Our target is a DUF2007 domain-containing protein from a Rikenellaceae bacterium, possibly one domain of a longer chain. The binder is a nanobody of 120 residues. Both are numbered sequentially along the chain shown, not by an antibody scheme.

Target sequence: MKDTKMDSTSLIALARFDRAEQLAVARSILDNANIDSVVRNEYTATILPLGDNFAAELMVREEDAARASRLLRDFIKGI

Starting binder sequence: QVQLQESGGGSVQAGGSLRLSCVASGSISSIIATDWYRQAPGKQRELVAGIASTGEIIYGDFVKGRFTISRDNAKNTVYLQMDSLKPEDTAVYYCAALAIGSGNSLDDYWGHGTQVTVSS

Every structure and every effect on binding below was computed; however plausible, none has been measured.

The starting design sat on two surfaces of the target: a helical face running from E63 to K77, rich in arginine, and a strand region around I12 to R16, with E57 nearby. In CDR1, the binder's I32 lay against the target's A65 and A66, and its D35 formed salt bridges with R70 and R73. In CDR3, D108 formed another with R73, while N104 and L106 made backbone-to-backbone hydrogen bonds with A13. The framework residues Y37 and W110 also rested on R73. One awkward spot was the binder's R45, close to the target's K77, which has the same charge.

The first design carried the substitutions D35N, I58L and D108N. The old D35 and D108 made the salt bridges just described, and I58, in CDR2, packed against the target's R70. The interaction between the target and the D35N, I58L, D108N variant was predicted to suffer badly, so the starting design remained the running best. The model could no longer place the binder with confidence, leaving no new contacts to read. A likely reason is that asparagine has no charge to offer the two arginines.

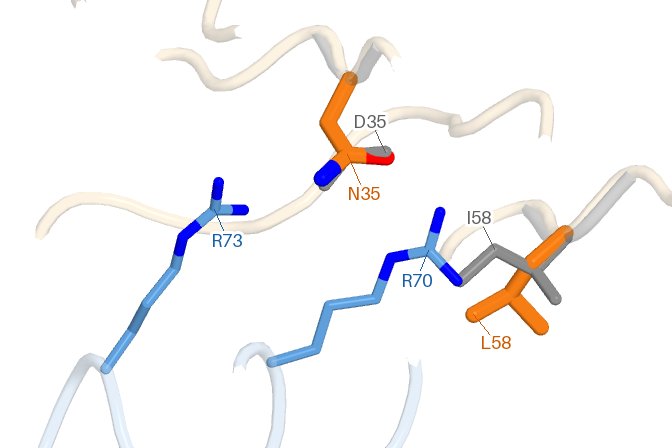
D35N and I58L laid onto the earlier design's pose, with target residues R70 and R73; old side chains are gray, new ones orange and the target's blue. These views use one predicted model apiece and draw its polar contacts as dashes; the discussion ignores those that don't recur across predictions.

The next design combined I58V with L106A. I58 lay against the target's R70; L106 packed on I12 and L14 besides its backbone bond to A13. The binder bearing I58V and L106A was predicted to engage the target more tightly than the running best did, and it became the new running best. V58 stayed on R70, and A106 kept both the backbone bond and L14 but gave up I12. Nearby, A33 gained contact with A66, while L98 moved onto A65 and left A66 and R73. Smaller side chains may have eased crowding, though the contacts alone don't settle it.

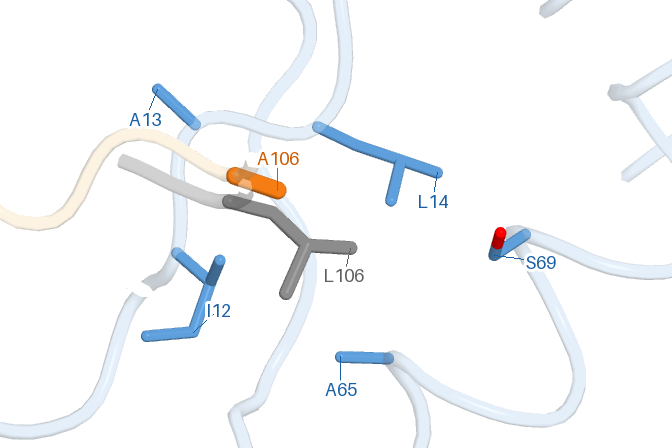
L106A, with target residues I12, A13, L14, A65 and S69.

Next came V58W and L98H. V58 rested on the target's R70, and L98, in CDR3, on A65 and S69. Following V58W and L98H, the complex with the target was predicted to be far less stable, and the running best was kept. No reliable placement emerged. Tryptophan is much larger than valine and may not have fitted beside R70, but the two substitutions were not separated.

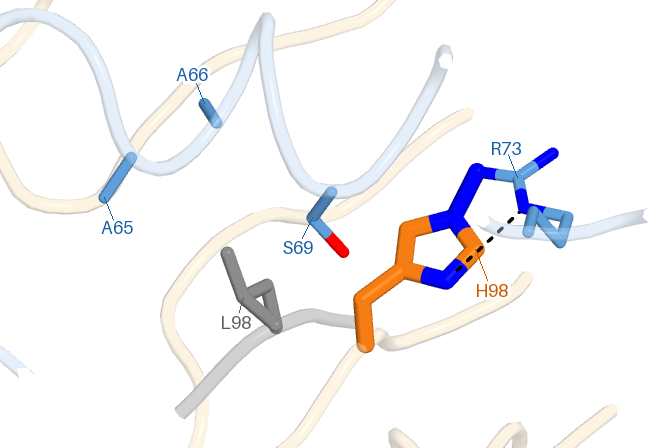
L98H, with target residues A65, A66, S69 and R73.

The following design held I51V, L98N and S105I. I51, in CDR2, only grazed the target's R70; L98 lay on A65 and S69; S105, in CDR3, had slight contact with A13 and E57. On this prediction, I51V, L98N and S105I together would make binding stronger, and this design became the running best. I105 now packed on A13, A15, R16 and E57, and N98 kept S69 but not A65. The backbone bond from N104 to A13 disappeared, as did that residue's contact with I12. The greasy surface added by I105 probably helped, although no variant isolated it.

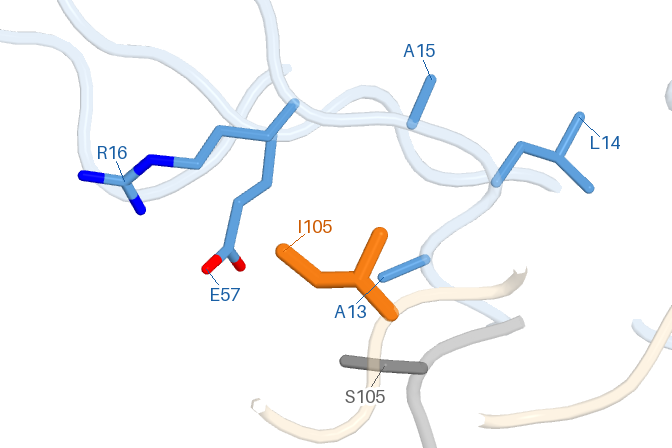
S105I, with target residues A13, L14, A15, R16 and E57.

G50P, A52F and D108T were then introduced together. G50 and A52, both in CDR2, sat at the edge of contact, G50 by the target's R70 and A52 by A66 and R70. D108 held its salt bridge with R73. The interaction between the target and this variant was predicted to suffer heavily, and the running best stood. The binder had no dependable position. Threonine cannot replace the charge of D108, which may be part of the cause.

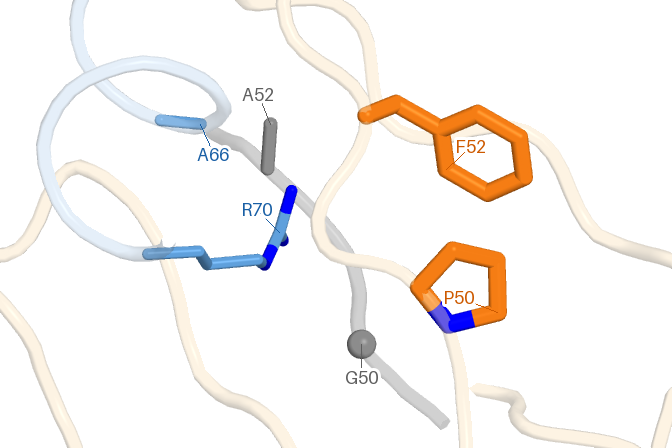
G50P and A52F laid onto the earlier design's pose, with target residues A66 and R70.

The next design had I32L, D35G and A52V. I32 packed on the target's A65 and A66, D35 bridged R70 and R73, and A52 skirted A66 and R70. The binder bearing these substitutions was predicted to engage the target far less tightly than the running best did, so it was set aside. Again the pose was too uncertain to interpret. Glycine has no side chain with which to answer the arginines, a plausible contributor.

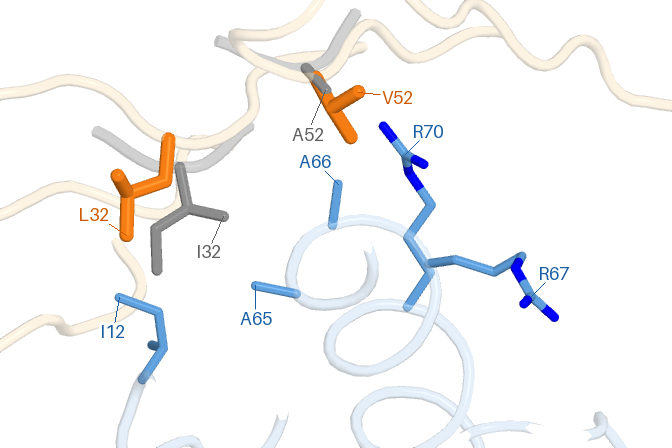
I32L and A52V laid onto the earlier design's pose, with target residues I12, A65, A66, R67 and R70.

A52V appeared again, now with N98S and I105N. N98 touched the target's S69, and I105 covered A13, A15, R16 and E57. Following A52V, N98S and I105N, the complex with the target was predicted to be much less stable, and the running best did not change. No trustworthy interface formed. Asparagine is polar, so it probably suited the alanines less well than isoleucine.

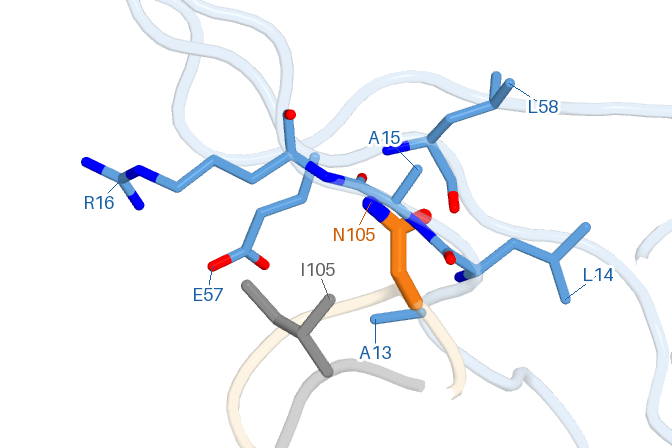
I105N laid onto the earlier design's pose, with target residues A13, L14, A15, R16, E57 and L58.

The next pair was D35G and A97R. D35 made its two salt bridges, while A97, in CDR3, came just within reach of the target's R73. On this prediction, D35G and A97R would make binding far weaker, and the running best was retained. The complex could not be positioned confidently. The pair removed a negative charge and added a positive one near arginines, which would be expected to repel.

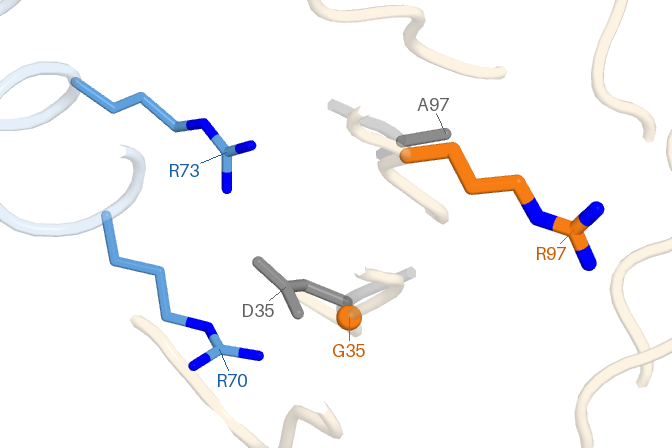
D35G and A97R laid onto the earlier design's pose, with target residues R70 and R73.

V51D, V58D and N98Q followed. V51 lightly touched the target's R70, V58 packed on it, and N98 lay on S69. The interaction between the target and this variant was predicted to suffer greatly, and the running best stayed in place. Here a pose was visible: D58 had only marginal contact with R70, Q98 hydrogen-bonded to S69, and N104 regained its backbone bond to A13. I105, however, lost A15, R16 and E57. That loss of greasy contact may have outweighed the polar gains.

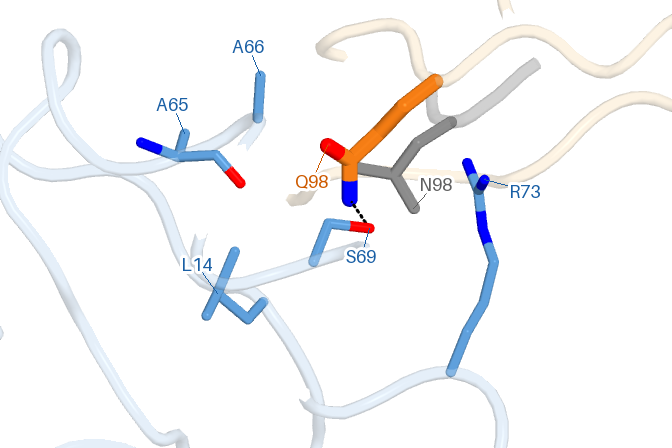
N98Q, with target residues L14, A65, A66, S69 and R73.

Then came I32L with A97G. I32 lay on the target's A65 and A66, and A97 was marginal to R73. The binder bearing I32L and A97G was predicted to engage the target about as tightly as the running best did, and it was not carried forward. L32 turned to I12, and G97 had no steady contact. Leucine and isoleucine are similarly greasy, which may explain the small effect.

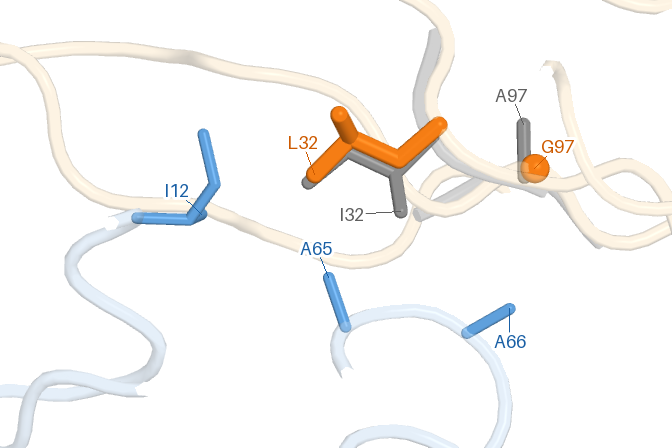
I32L and A97G, with target residues I12, A65 and A66.

S30G, S102P and D107E were next. S30 is in CDR1 and the other two in CDR3; none held a steady contact with the target. Following these substitutions, the complex with the target was predicted to be more stable, and this design became the running best. The new residues did not touch the target either, so the contacts do not explain the gain.

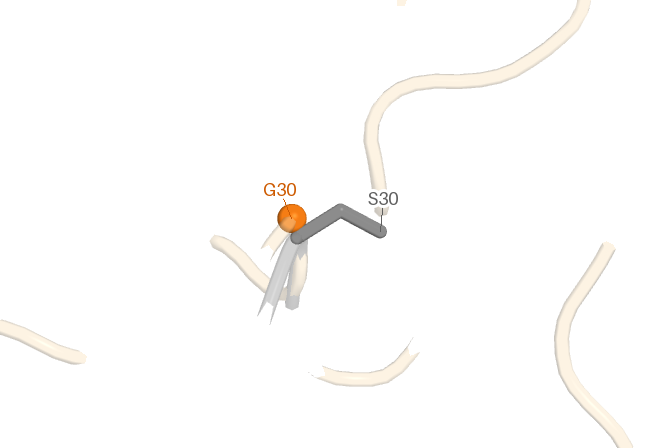
S30G, with no target residue close enough to be drawn.

The next design contained N98I, I100A and D108A. N98 rested on the target's S69, I100 was at the fringe of I12, and D108 packed on and bridged R73. On this prediction, the three substitutions would make binding far weaker, and the running best was unchanged. I98 reached S69 and I79, A100 touched nothing steadily, and A108 shifted to G78 and I79, with a backbone bond to G78. I105 also lost A15 and E57. Losing the charge pair with R73 is a likely factor.

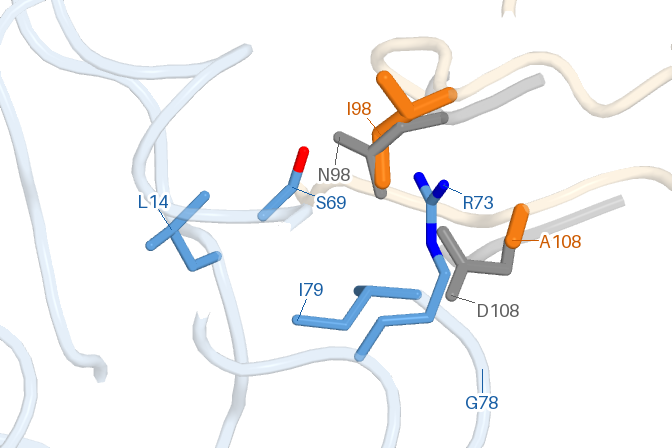
N98I and D108A, with target residues L14, S69, R73, G78 and I79.

I32L returned with V51A and I105R. I32 covered the target's A65 and A66, V51 skimmed R70, and I105 now packed on A15 and E57. The interaction between the target and this variant was predicted to suffer severely, and the running best held. R105 formed a salt bridge with E57 and packed on A13, but A15 was lost, as was A106's contact with L14. The new charge pair apparently did not make up for the lost greasy contact.

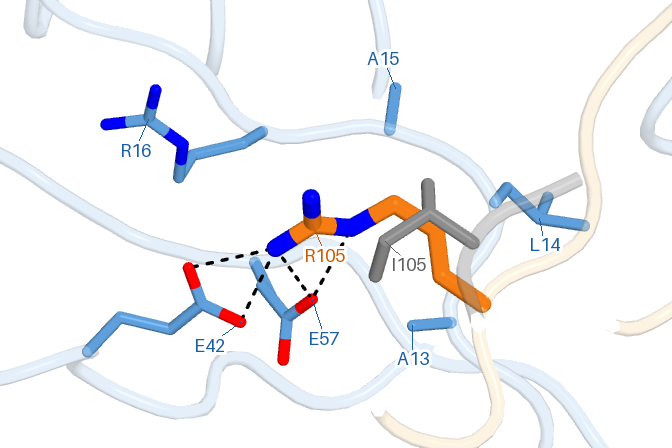
I105R, with target residues A13, L14, A15, R16, E42 and E57.

D35S and G50S came as a pair. D35 bridged the target's R70 and R73, and G50 was barely in range of R70. The binder bearing them was predicted to engage the target far less tightly than the running best did, so the latter was kept. Its placement was unclear. Serine is polar but uncharged, so it could not restore the salt bridges.

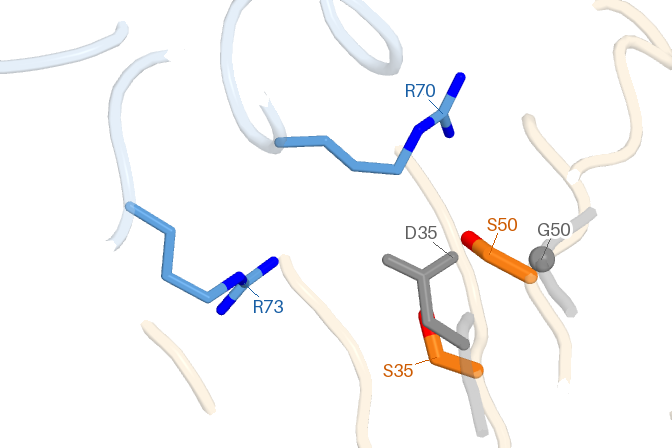
D35S and G50S, with target residues R70 and R73.

G50P was then joined by I105Q and D108F. G50 lay near the target's R70, I105 packed on A15 and E57, and D108 bridged R73. Following these substitutions, the complex with the target was predicted to be far less stable, and the running best remained. No pose could be relied on. Phenylalanine, though large, has no charge for R73.

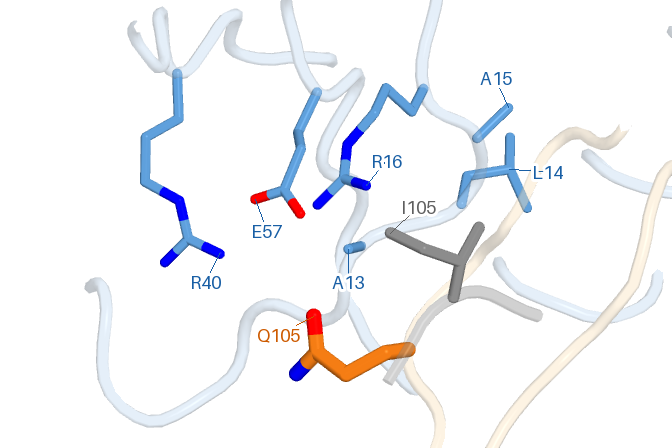
I105Q, with target residues A13, L14, A15, R16, R40 and E57.

The next design joined G50K, A52K and A106S. G50 and A52 bordered the target's R70, with A52 also near A66; A106 packed on L14 and kept its backbone bond to A13. On this prediction, the three together would make binding much weaker, and the running best was left as it was. The model found no settled arrangement. Two lysines beside an arginine would be expected to repel it.

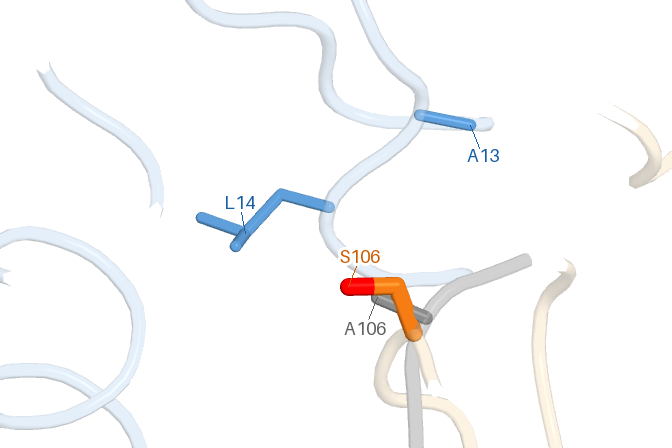
A106S, with target residues A13 and L14.

E56D, V58G and I105K followed. E56, in CDR2, lightly met the target's E63, V58 packed on R70, and I105 on A15 and E57. The interaction between the target and this variant was predicted to suffer markedly, with no change of running best. The interface could not be resolved. Glycine probably left R70 without the greasy cover valine gave it.

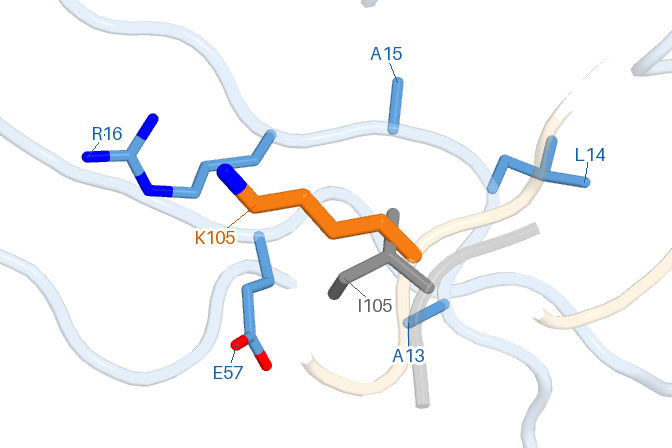
I105K laid onto the earlier design's pose, with target residues A13, L14, A15, R16 and E57.

D35G came back with V58P and D108I. D35 and D108 supplied the salt bridges to the target's R70 and R73, and V58 packed on R70. The binder bearing these substitutions was predicted to engage the target far less tightly than the running best did, and was dropped. No confident contacts remained. Both acids had gone at once, which probably left the arginines unpaired.

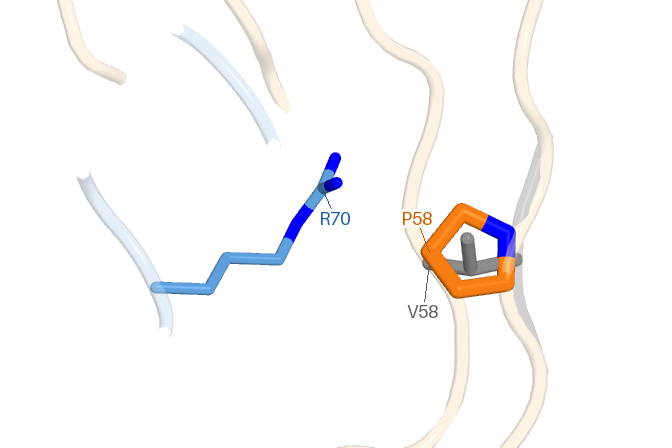
V58P laid onto the earlier design's pose, with target residue R70.

The last design combined N98Y, A106M and D108Q. N98 lay on the target's S69, A106 on L14 with its backbone bond to A13, and D108 bridged R73. Following N98Y, A106M and D108Q, the complex with the target was predicted to be far less stable, and the running best stood. Y98 kept S69, M106 added A65, and Q108 still packed on R73 but without a salt bridge. D35 lost its bridge to R73 too. Weaker charge pairing is the likeliest reason, since packing had partly grown.

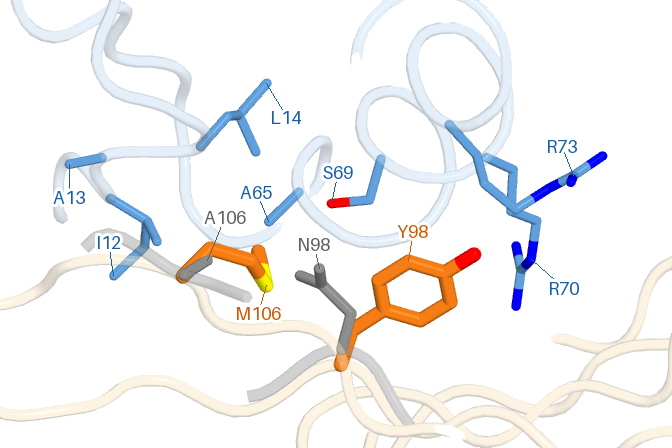
N98Y and A106M, with target residues I12, A13, L14, A65, S69, R70 and R73.

The best design overall was therefore the one that gained S30G, S102P and D107E, on top of I51V, I58V, L98N, S105I and L106A. It was predicted to bind far more strongly than the starting design.

Final binder sequence: QVQLQESGGGSVQAGGSLRLSCVASGSISGIIATDWYRQAPGKQRELVAGVASTGEIVYGDFVKGRFTISRDNAKNTVYLQMDSLKPEDTAVYYCAANAIGPGNIAEDYWGHGTQVTVSS

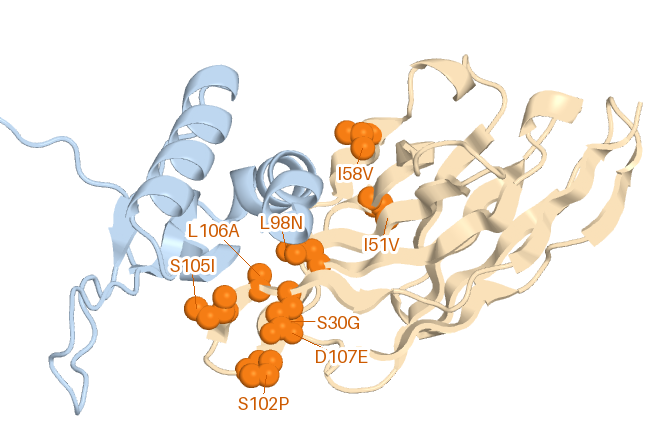
The whole final complex, target pale blue and binder pale orange, with side chains that differ from the start as orange spheres.

What, then, does this target want from a binder? Above all, the predictions favor negative charge facing R70 and R73. Every design that replaced D35 or D108 fared far worse, whether the newcomer was small, greasy or polar, though always alongside other substitutions. Position 58 favors a modest greasy side chain on R70: valine was kept, while leucine, tryptophan, aspartate, glycine and proline all appeared in losing company. Position 105 favors isoleucine against A15 and E57; asparagine, glutamine, lysine and arginine did not hold up, even when arginine paired with E57.

At 106, alanine is favored, with its backbone bond to A13; serine and methionine came only in weaker designs. At 98, asparagine beside S69 is the safest choice, though its own share of the gain is unknown. Position 32 needs a greasy residue, and leucine may serve as well as isoleucine. Positions 50 and 52 are best left small, as G50 and A52, and extra positive charge near the arginines is best avoided. Finally, S30G, S102P and D107E show that residues away from the interface can matter in the predictions, for reasons the contacts do not reveal.